A minibinder on the strand edge and aromatic helix of a YggL family protein

The surface in question is a mixed one. On one side, a target helix presents Tyr47, Tyr48, Trp51, Ile55 and Glu59. Beside it, target strands offer a mostly greasy strip, Leu63 to Ala66 and Gly79 to Ala83, interrupted by the acidic Asp78. Loops around Gly67, Asn85 and Ala118 to Glu122 close the edges, with exposed backbone and another aromatic, Trp119. The target is a YggL family protein from Uliginosibacterium sp., possibly one domain of it.

Target sequence: METTKVSRNRVRRLNTRQRKKLYLGEFQELLFELRVEFRTPLEAGAYYQVWDPLILFIEARGLAVAGLGGRFPLAATDGLIFAANRGSPTDADRAAVLAWLEARPEVLSVAAGEFTDAWHGEGGL

The binder is an 82-residue helical minibinder. Its helix 2 runs across the strands and loops, with Lys26, Glu29, Ala30, Ile33, Lys34 and Ile37 facing the target. Its helix 4 covers the aromatic helix through Asn71, Arg74 and Tyr75, and its helix 1 lies near the target's N-terminus.

Starting binder sequence: SILEKIEDTQDELIEAAEDGDSKKVKRLEAQLIKALIRLKKSGDQEKIDEAAELFEDFFEVMDEKGQELPNLERYYNYLKEQ

Predicted complex (target, then binder):
């Protein structure tokens, strides 16, 4: 499905059901980017030993993740963190994911991006 | 319908992958994951089976392009679990 940009004037003319269906206004859903660098490039086995617990941690917070992985041996990876159901990650969620990853002995550094629109990209309302 | 949304989003993801737009690929992957979670939560087995057919075709196309989507595959496997 093609993601359609919507103007502020068009949003004001939409009713509640229309805004909910299009993820606009009060129904906007956000996500953030996560970038991870490892102290040494990881082979697939070592990577999945970090990845599996990370996924469980993220899902325990009601979140999900897209991306991650890459070509092994993996020196760095990036993904998107978003709410599993309707809604958005919070500042607390972002801080918790960062702190969890910073505590991994395999991780050299971790950074999170700003919240952006999950459906309409940076041009969303 | 959720099935039409899945198919349309899959088509957009294929196009984004062909364009080399990795950021858009990840955003569309996130949209597909949200659809899979919603579909699994619905418990509608007929729609789940239909979605599984769409994803099998989709993954075949992605395999041919060498585009790996391990998180999407994980959620797809969750969808197929009883």
């Amino acid at each position: 499905m093609e993601t359609t940009k919507v103007s502020r004037n068009r949003v004001r003319r939409l009713n509640t059901r229309q805004r909910k269906k299009l993820y606009l206004g009060e129904f906007q859903e956000l996500l953030f980017e996560l970038r991870v660098e490892f102290r040494t490039p990881l082979e697939a086995g070592a990577y999945y030993q970090v990845w599996d617990p990370l996924i469980l941690f993220i899902e325990a917070r009601g979140l999900a993740v897209a991306g991650l992985g890459g070509r092994f041996p993996l020196a760095a990876t990036d993904g998107l963190i978003f709410a599993a159901n309707r809604g958005s990650p919070t500042d607390a969620d972002r801080a918790a994911v960062l702190a969890w990853l910073e505590a991994r002995p395999e991780v050299l550094s971790v950074a999170a991006g700003e919240f952006t629109d999950a459906w309409h990209g940076e041009g969303g309302l | 319908s959720i099935l039409e949304k899945i198919e349309d989003t899959q088509d957009e993801l294929i196009e984004a992958a062909e364009d080399g737009d990795s950021k858009k690929v990840k955003r569309l992957e996130a949209q597909l994951i949200k659809a899979l979670i919603r579909l699994k939560k619905s418990g509608d087995q007929e729609k789940i089976d239909e979605a599984a057919e769409l994803f099998e075709d989709f993954f075949e196309v992605m395999d041919e392009k060498g585009q790996e989507l391990p998180n999407l595959e994980r959620y797809y496997n969750y969808l197929k679990e009883q």

Structures and effects on binding here are all computed, not measured: each verdict reflects how a structure prediction model rates the modelled interface. Each variant is compared with the parent sequence, meaning the best design up to that point.

The first variant carries P70M, in helix 4. Pro70 only grazes the target's Leu68. Predicted binding is essentially unchanged, so the parent sequence stays as it is. Met70 does reach new partners, the target's Tyr47, Tyr48 and Trp51. A flexible, nonpolar side chain suits that aromatic patch, but the added contact doesn't register as a gain by itself.

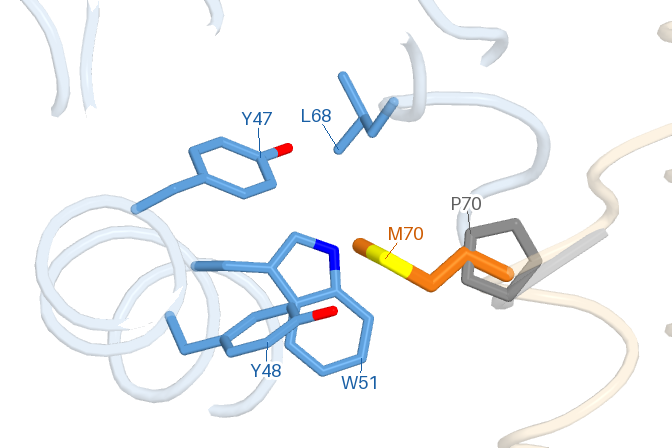
Close-up of P70M, with the old side chain gray, the new one orange, and the target's Tyr47, Tyr48, Trp51 and Leu68 blue. In every panel, a dashed line is a polar contact in that particular model; a bond that most other predictions lack is treated as absent in the text.

The next variant combines P70M with K5S in helix 1 and Y78F in helix 4. Lys5 makes only slight contact with the target's Tyr23, and Tyr78 has no steady target contact. This variant is predicted to bind more tightly, and it becomes the parent sequence. Met70 again lies against the target's Tyr47, Tyr48 and Trp51, while Ser5 and Phe78 touch nothing steadily. Since P70M alone makes no difference, the gain depends on K5S, Y78F or the combination, and the contacts don't show which.

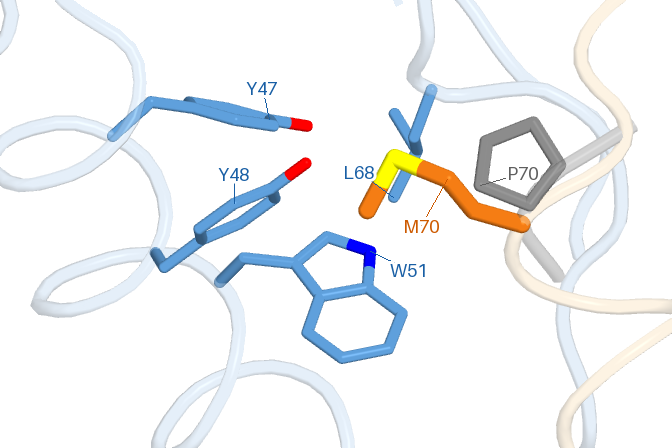
Close-up of P70M in the variant that also carries K5S and Y78F, with the target's Tyr47, Tyr48, Trp51 and Leu68.

I33K changes the middle of helix 2, where Ile33 sits against the target's Ala66 and Phe82. The variant scores below the parent sequence, which is kept. Lys33 still lies along Phe82 and hydrogen-bonds to the backbone of the target's Val65, but contact with Ala66 is gone. Elsewhere, the binder's Arg74 loses its salt bridge with the target's Glu59. A likely reason is that a charged side chain is a poor replacement for a greasy one on this nonpolar strip.

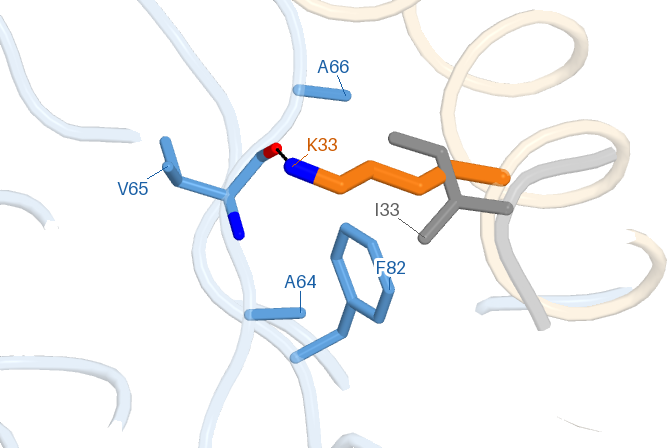
Close-up of I33K, with the target's Ala64, Val65, Ala66 and Phe82.

Another variant joins D8R, K34H and R74S. Asp8, in helix 1, has no steady target contact. Lys34, in helix 2, forms a salt bridge with the target's Glu29, rests against Phe82 and Trp119, and hydrogen-bonds to the backbone of Ala83 and Asn85. Arg74, in helix 4, pairs with the target's Glu59 and lies over Trp51 and Ile55. Predicted binding is greatly reduced, and the mutations are dropped. The binder settles in a different pose: His34 now meets the target's Ile55, Glu59 and Ala64, Ser74 hydrogen-bonds to Tyr48, and Arg8 touches nothing steadily. Two salt bridges to target acids disappear, which probably hurts, but the mutations can't be judged separately.

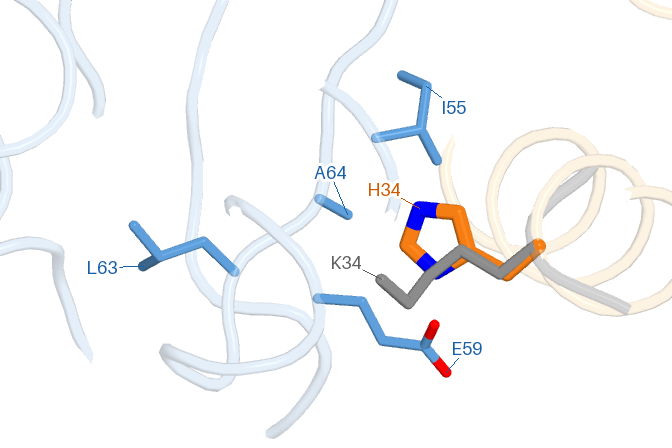
Close-up of K34H, with the old binder laid onto the new pose and the target's Ile55, Glu59, Leu63 and Ala64 shown.

E12F, K26F and Q31I come together next. Glu12, in helix 1, has no steady contact in this parent. In helix 2, Lys26 forms a salt bridge with the target's Asp78 and lies against Gly67 and Leu80, while Gln31 sits on Trp119 and hydrogen-bonds to the backbone of Ala118 and Trp119. The variant is predicted to bind worse, so the parent sequence stands. Phe26 keeps the packing but not the salt bridge, Ile31 keeps Trp119 but not the hydrogen bonds, and Phe12 finds no partner. The lost polar contacts may explain the drop, though their shares can't be separated.

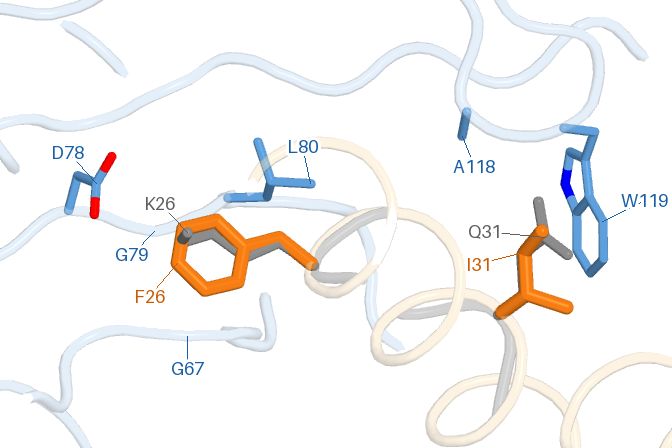
Close-up of K26F and Q31I, with the target's Gly67, Asp78, Gly79, Leu80, Ala118 and Trp119.

N71E is a single mutation near the start of helix 4. Asn71 lies against the target's Trp51 and Val65 and hydrogen-bonds to the backbone of Gly67. Predicted binding stays level, and the mutation is not carried forward. Glu71 gives up the hydrogen bond and Trp51, but touches the target's Val65, Ala66 and Leu68. The new contacts may offset the lost ones.

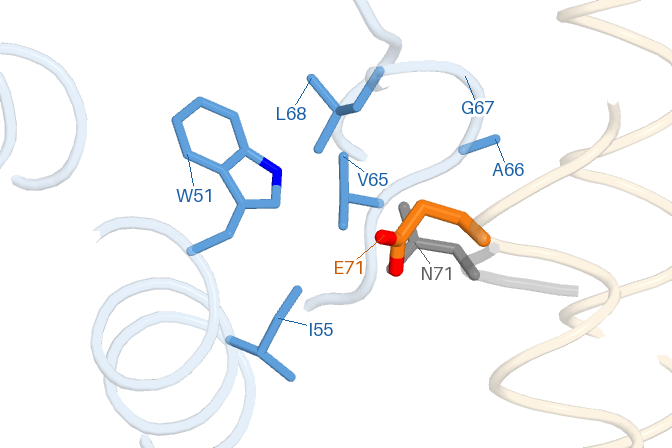
Close-up of N71E, with the target's Trp51, Ile55, Val65, Ala66, Gly67 and Leu68.

K26F returns with R27I in helix 2 and Y75P in helix 4. Lys26 has the contacts described above, Arg27 lies against the target's Ala118 and Gly121, and Tyr75 hydrogen-bonds to Glu59. This combination is predicted to weaken binding, and the parent sequence remains. Phe26 holds its packing without the salt bridge to Asp78, Ile27 shifts to the target's Leu80, and Pro75 makes no steady contact. The loss of polar links to two target acids is a plausible cause, with no way to divide the blame.

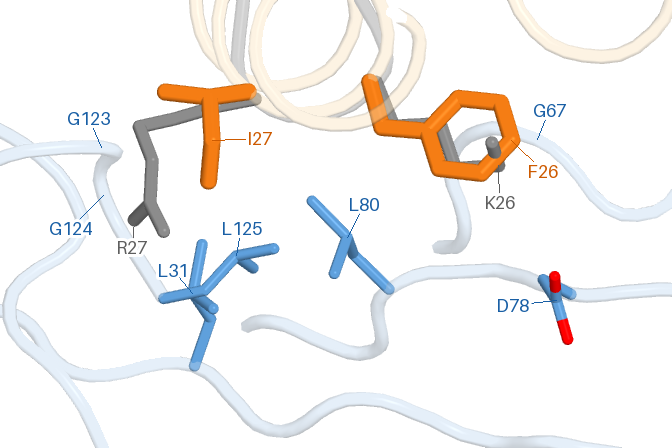
Close-up of K26F and R27I, with nearby target residues including Gly67, Asp78 and Leu80.

In the variant with R27G, K41H and R74E, Arg27 again starts out against the target's Ala118 and Gly121. Lys41, late in helix 2, hydrogen-bonds to the target's Asn85, and Arg74 has its salt bridge with Glu59 and its packing on Trp51 and Ile55. The variant scores far below the parent sequence, which is retained. His41 keeps the bond to Asn85, but Gly27 has little left to touch, and Glu74 has only slight contact with Trp51. Placing a negative charge near the target's Glu59 is a likely problem, although R27G may contribute as well.

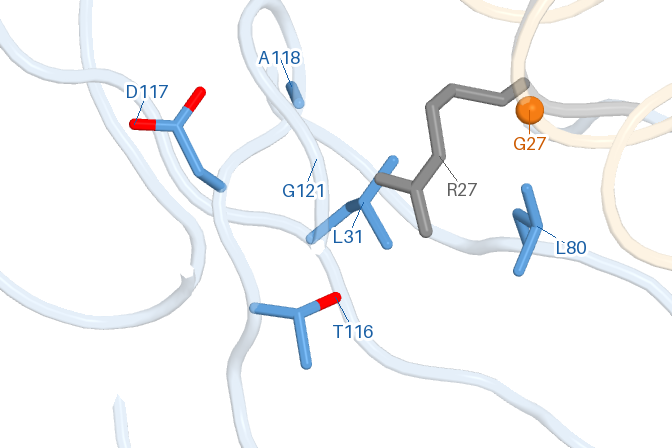
Close-up of R27G, with the target's Leu31, Leu80, Thr116, Asp117, Ala118 and Gly121.

A30P falls in the middle of helix 2, where Ala30 sits against the target's Phe82. Binding is predicted to be weaker, and the alanine stays. Pro30 actually touches more of the target: Ala66 and Leu80 as well as Phe82. Contact alone therefore doesn't explain the result. Proline fits poorly inside a helix, and strain there is a reasonable guess.

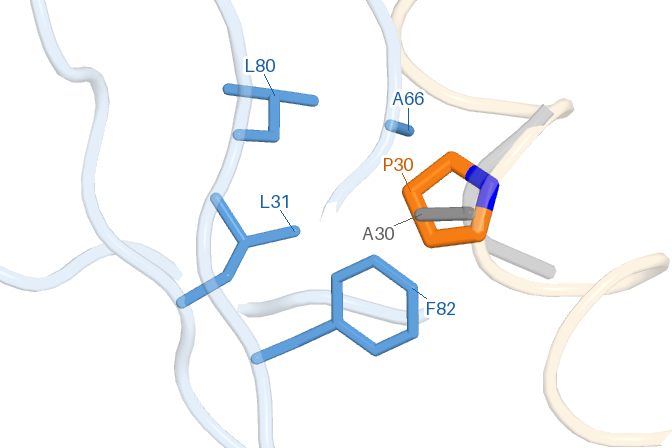
Close-up of A30P, with the target's Leu31, Ala66, Leu80 and Phe82.

E12K swaps a negative charge for a positive one in helix 1, at a position with no steady target contact in the parent. The predicted strength is about the same, and the parent sequence is unchanged. Lys12 now lies against the target's Glu2. The opposite charges are compatible, but a contact at this edge seems to count for little.

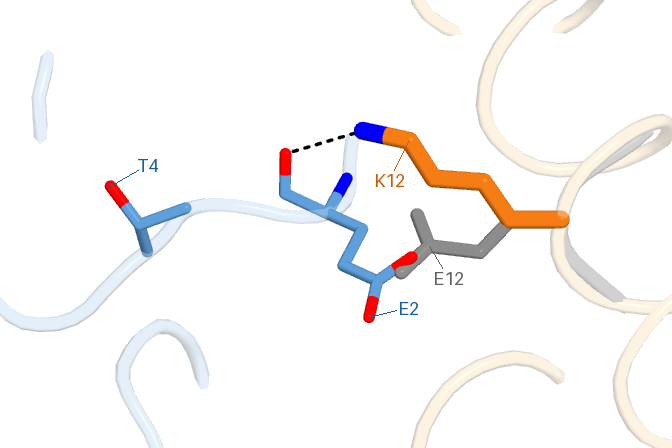
Close-up of E12K, with the target's Glu2 and Thr4.

E29L alters a polar anchor in helix 2: the binder's Glu29 sits against the target's Ala66 and hydrogen-bonds to the backbone of Gly67. The variant is predicted to bind more weakly, and the glutamate is kept. Leu29 has only faint contact with Ala66, and the binder's Met70 also loses Tyr48 and Trp51. Leucine cannot replace the side-chain hydrogen bond, which probably accounts for part of the loss.

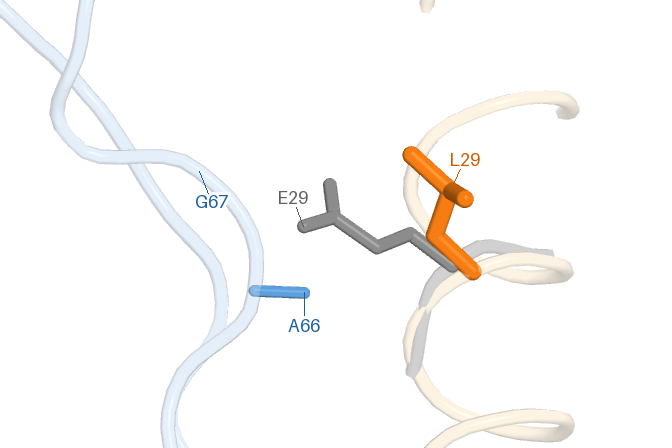
Close-up of E29L, with the target's Ala66 and Gly67.

The same position changes again in E29R, combined with A30L and M70L. Glu29 and Ala30 begin with the contacts already given, and Met70 lies against the target's Tyr47, Tyr48 and Trp51. Predicted binding falls sharply, and none of the three is adopted. The pose shifts. Arg29 has no steady contact, Leu30 reaches Phe82 and Trp119, and Leu70 merely brushes Gly67. Losing the Glu29 hydrogen bond fits the drop, but the bulkier Leu30 and the change at 70 could matter too.

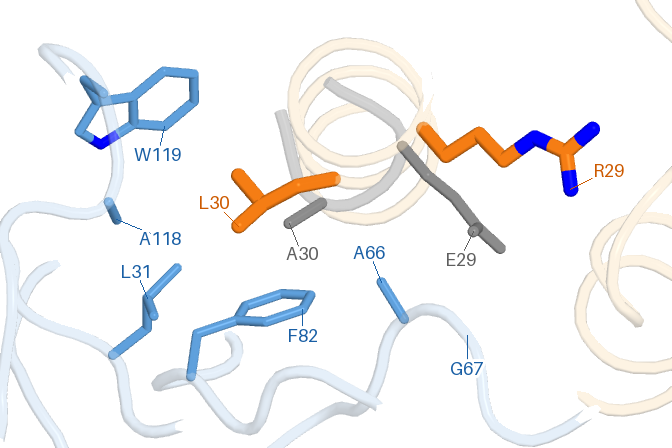
Close-up of E29R and A30L, with target residues including Ala66, Gly67, Phe82 and Trp119.

K26F appears once more, now with E12I in helix 1 and I37V in helix 2. Glu12 is idle, Lys26 is paired with the target's Asp78, and Ile37 rests against Ala84. Here predicted binding holds steady, and the parent sequence is not replaced. Phe26 covers the target's Gly67, Asp78, Gly79 and Leu80, Val37 touches Ala84 and Asn85, and Ile12 makes slight contact with Glu2. Broad nonpolar packing may compensate for the missing salt bridge, so K26F need not be costly in every setting.

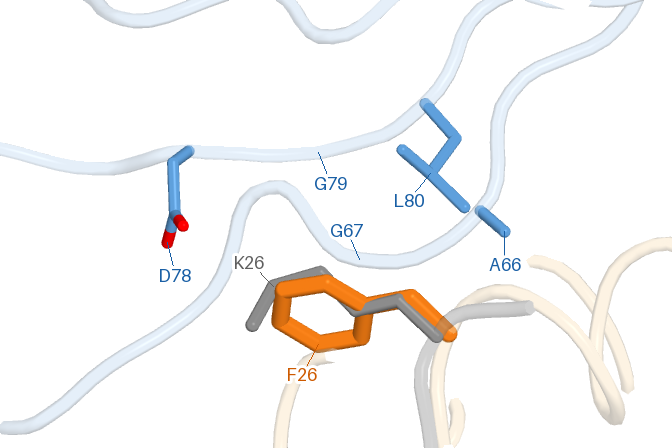
Close-up of K26F in the variant that also carries E12I and I37V, with the target's Ala66, Gly67, Asp78, Gly79 and Leu80.

K41S tests the hydrogen bond between Lys41 and the target's Asn85 by itself. The variant scores level with the parent sequence, which is kept. Ser41 is too short to maintain steady contact, so this peripheral bond appears to add little.

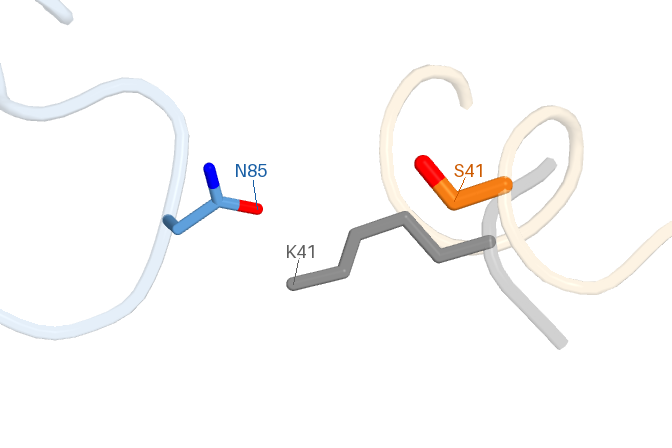
Close-up of K41S, with the target's Asn85.

N71P revisits the start of helix 4, where Asn71 touches the target's Trp51 and Val65 and hydrogen-bonds to the backbone of Gly67. The variant is predicted to bind better, and N71P joins the parent sequence. Pro71 sits against the target's Ala66 and gives up the earlier contacts, while the binder's Lys23 gains a salt bridge with Glu122. A compact nonpolar side chain suits Ala66, but the contacts don't fully explain the gain.

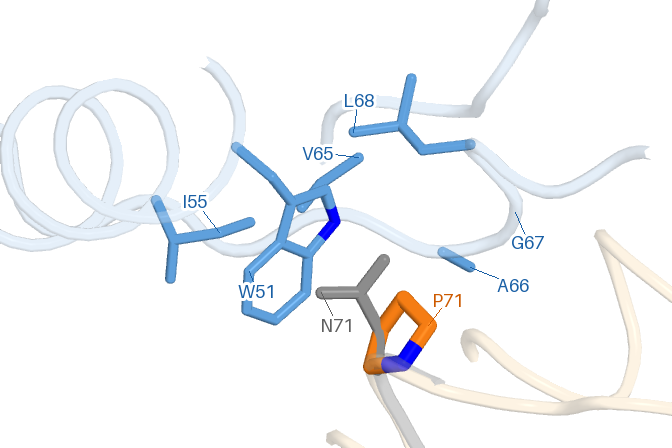
Close-up of N71P, with the target's Trp51, Ile55, Val65, Ala66, Gly67 and Leu68.

I33Q returns to the center of helix 2, where Ile33 covers the target's Ala66 and Phe82. Predicted binding is much reduced, and isoleucine remains. Gln33 stays on Phe82 and hydrogen-bonds to the backbone of Val65, but leaves Ala66, the same exchange seen with I33K. One added hydrogen bond evidently doesn't make up for a polar group on a nonpolar strip.

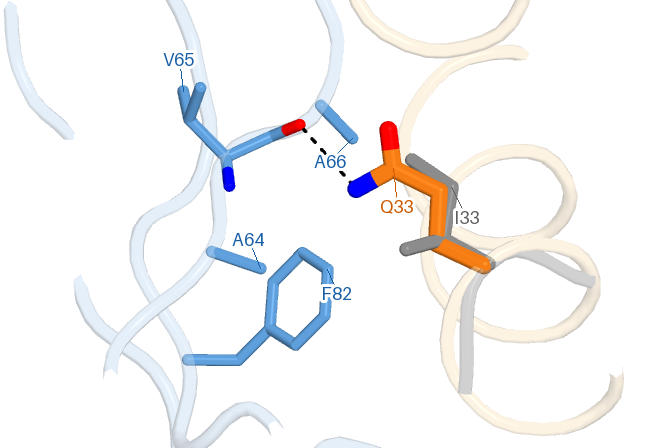
Close-up of I33Q, with the target's Ala64, Val65, Ala66 and Phe82.

P71W replaces the new proline, which lies against the target's Ala66, with a large aromatic. The variant is predicted to bind worse than its parent, so Pro71 stays. Trp71 gains plenty: it packs against the target's Trp51, Ile55, Val65 and Leu68 and hydrogen-bonds to the backbone of Gly67. Yet the binder's Arg74 and Tyr75 both lose their links to the target's Glu59. The tryptophan's bulk probably disturbs these neighbors.

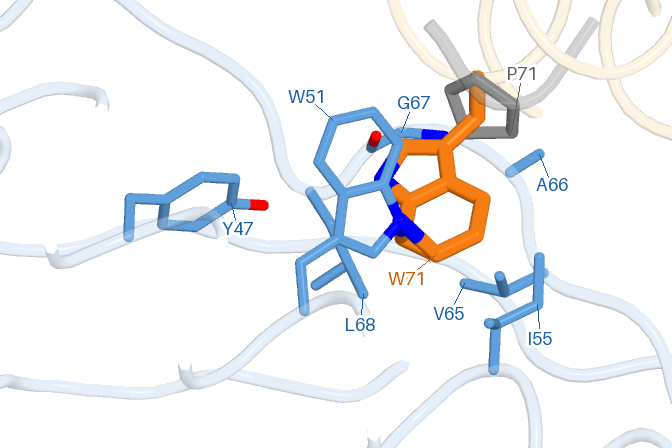
Close-up of P71W, with target residues including Trp51, Ile55, Val65, Ala66, Gly67 and Leu68.

The best design overall is therefore the N71P variant, which differs from the starting binder by K5S, P70M, N71P and Y78F and is predicted to bind more tightly than it.

Final binder sequence: SILESIEDTQDELIEAAEDGDSKKVKRLEAQLIKALIRLKKSGDQEKIDEAAELFEDFFEVMDEKGQELMPLERYYNFLKEQ

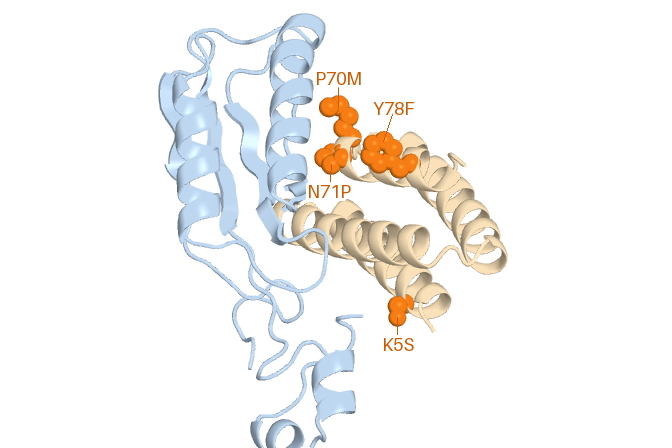
The whole final complex, with the target pale blue, the binder pale orange, and the side chains that differ from the start as orange spheres.

What this target wants, as far as the predictions go, is a helix that is nonpolar at its center and has well-placed polar groups around it. Position 33 is the clearest case: it favors a greasy side chain such as isoleucine against the target's Ala66 and Phe82, and both lysine and glutamine score worse despite a new hydrogen bond. Position 29 favors glutamate, which reaches the backbone of the target's Gly67; leucine alone is worse, and arginine appears only in a poor combination. Position 30 favors small alanine over proline, with leucine untested by itself.

On helix 4, position 71 favors compact proline over asparagine or tryptophan, and glutamate merely matches asparagine. Position 70 accepts methionine near the target's aromatics, though its benefit isn't isolated. Basic residues at 34 and 74 face the target's Glu29 and Glu59, and it seems prudent to keep them: every variant that changes them does much worse, but always with other mutations alongside. The same caution applies to Arg27, Gln31 and Tyr75. Lys26 is less clear, since phenylalanine there appears in two weaker variants and one that holds level. Positions 12 and 41 look permissive, as E12K and K41S change little.

The predictions advise against putting polar groups on the Ala66 and Phe82 strip, proline in the middle of helix 2, or a bulky aromatic at 71. They also warn against counting contacts as if each were a gain: A30P and P71W both touch more of the target and still score worse.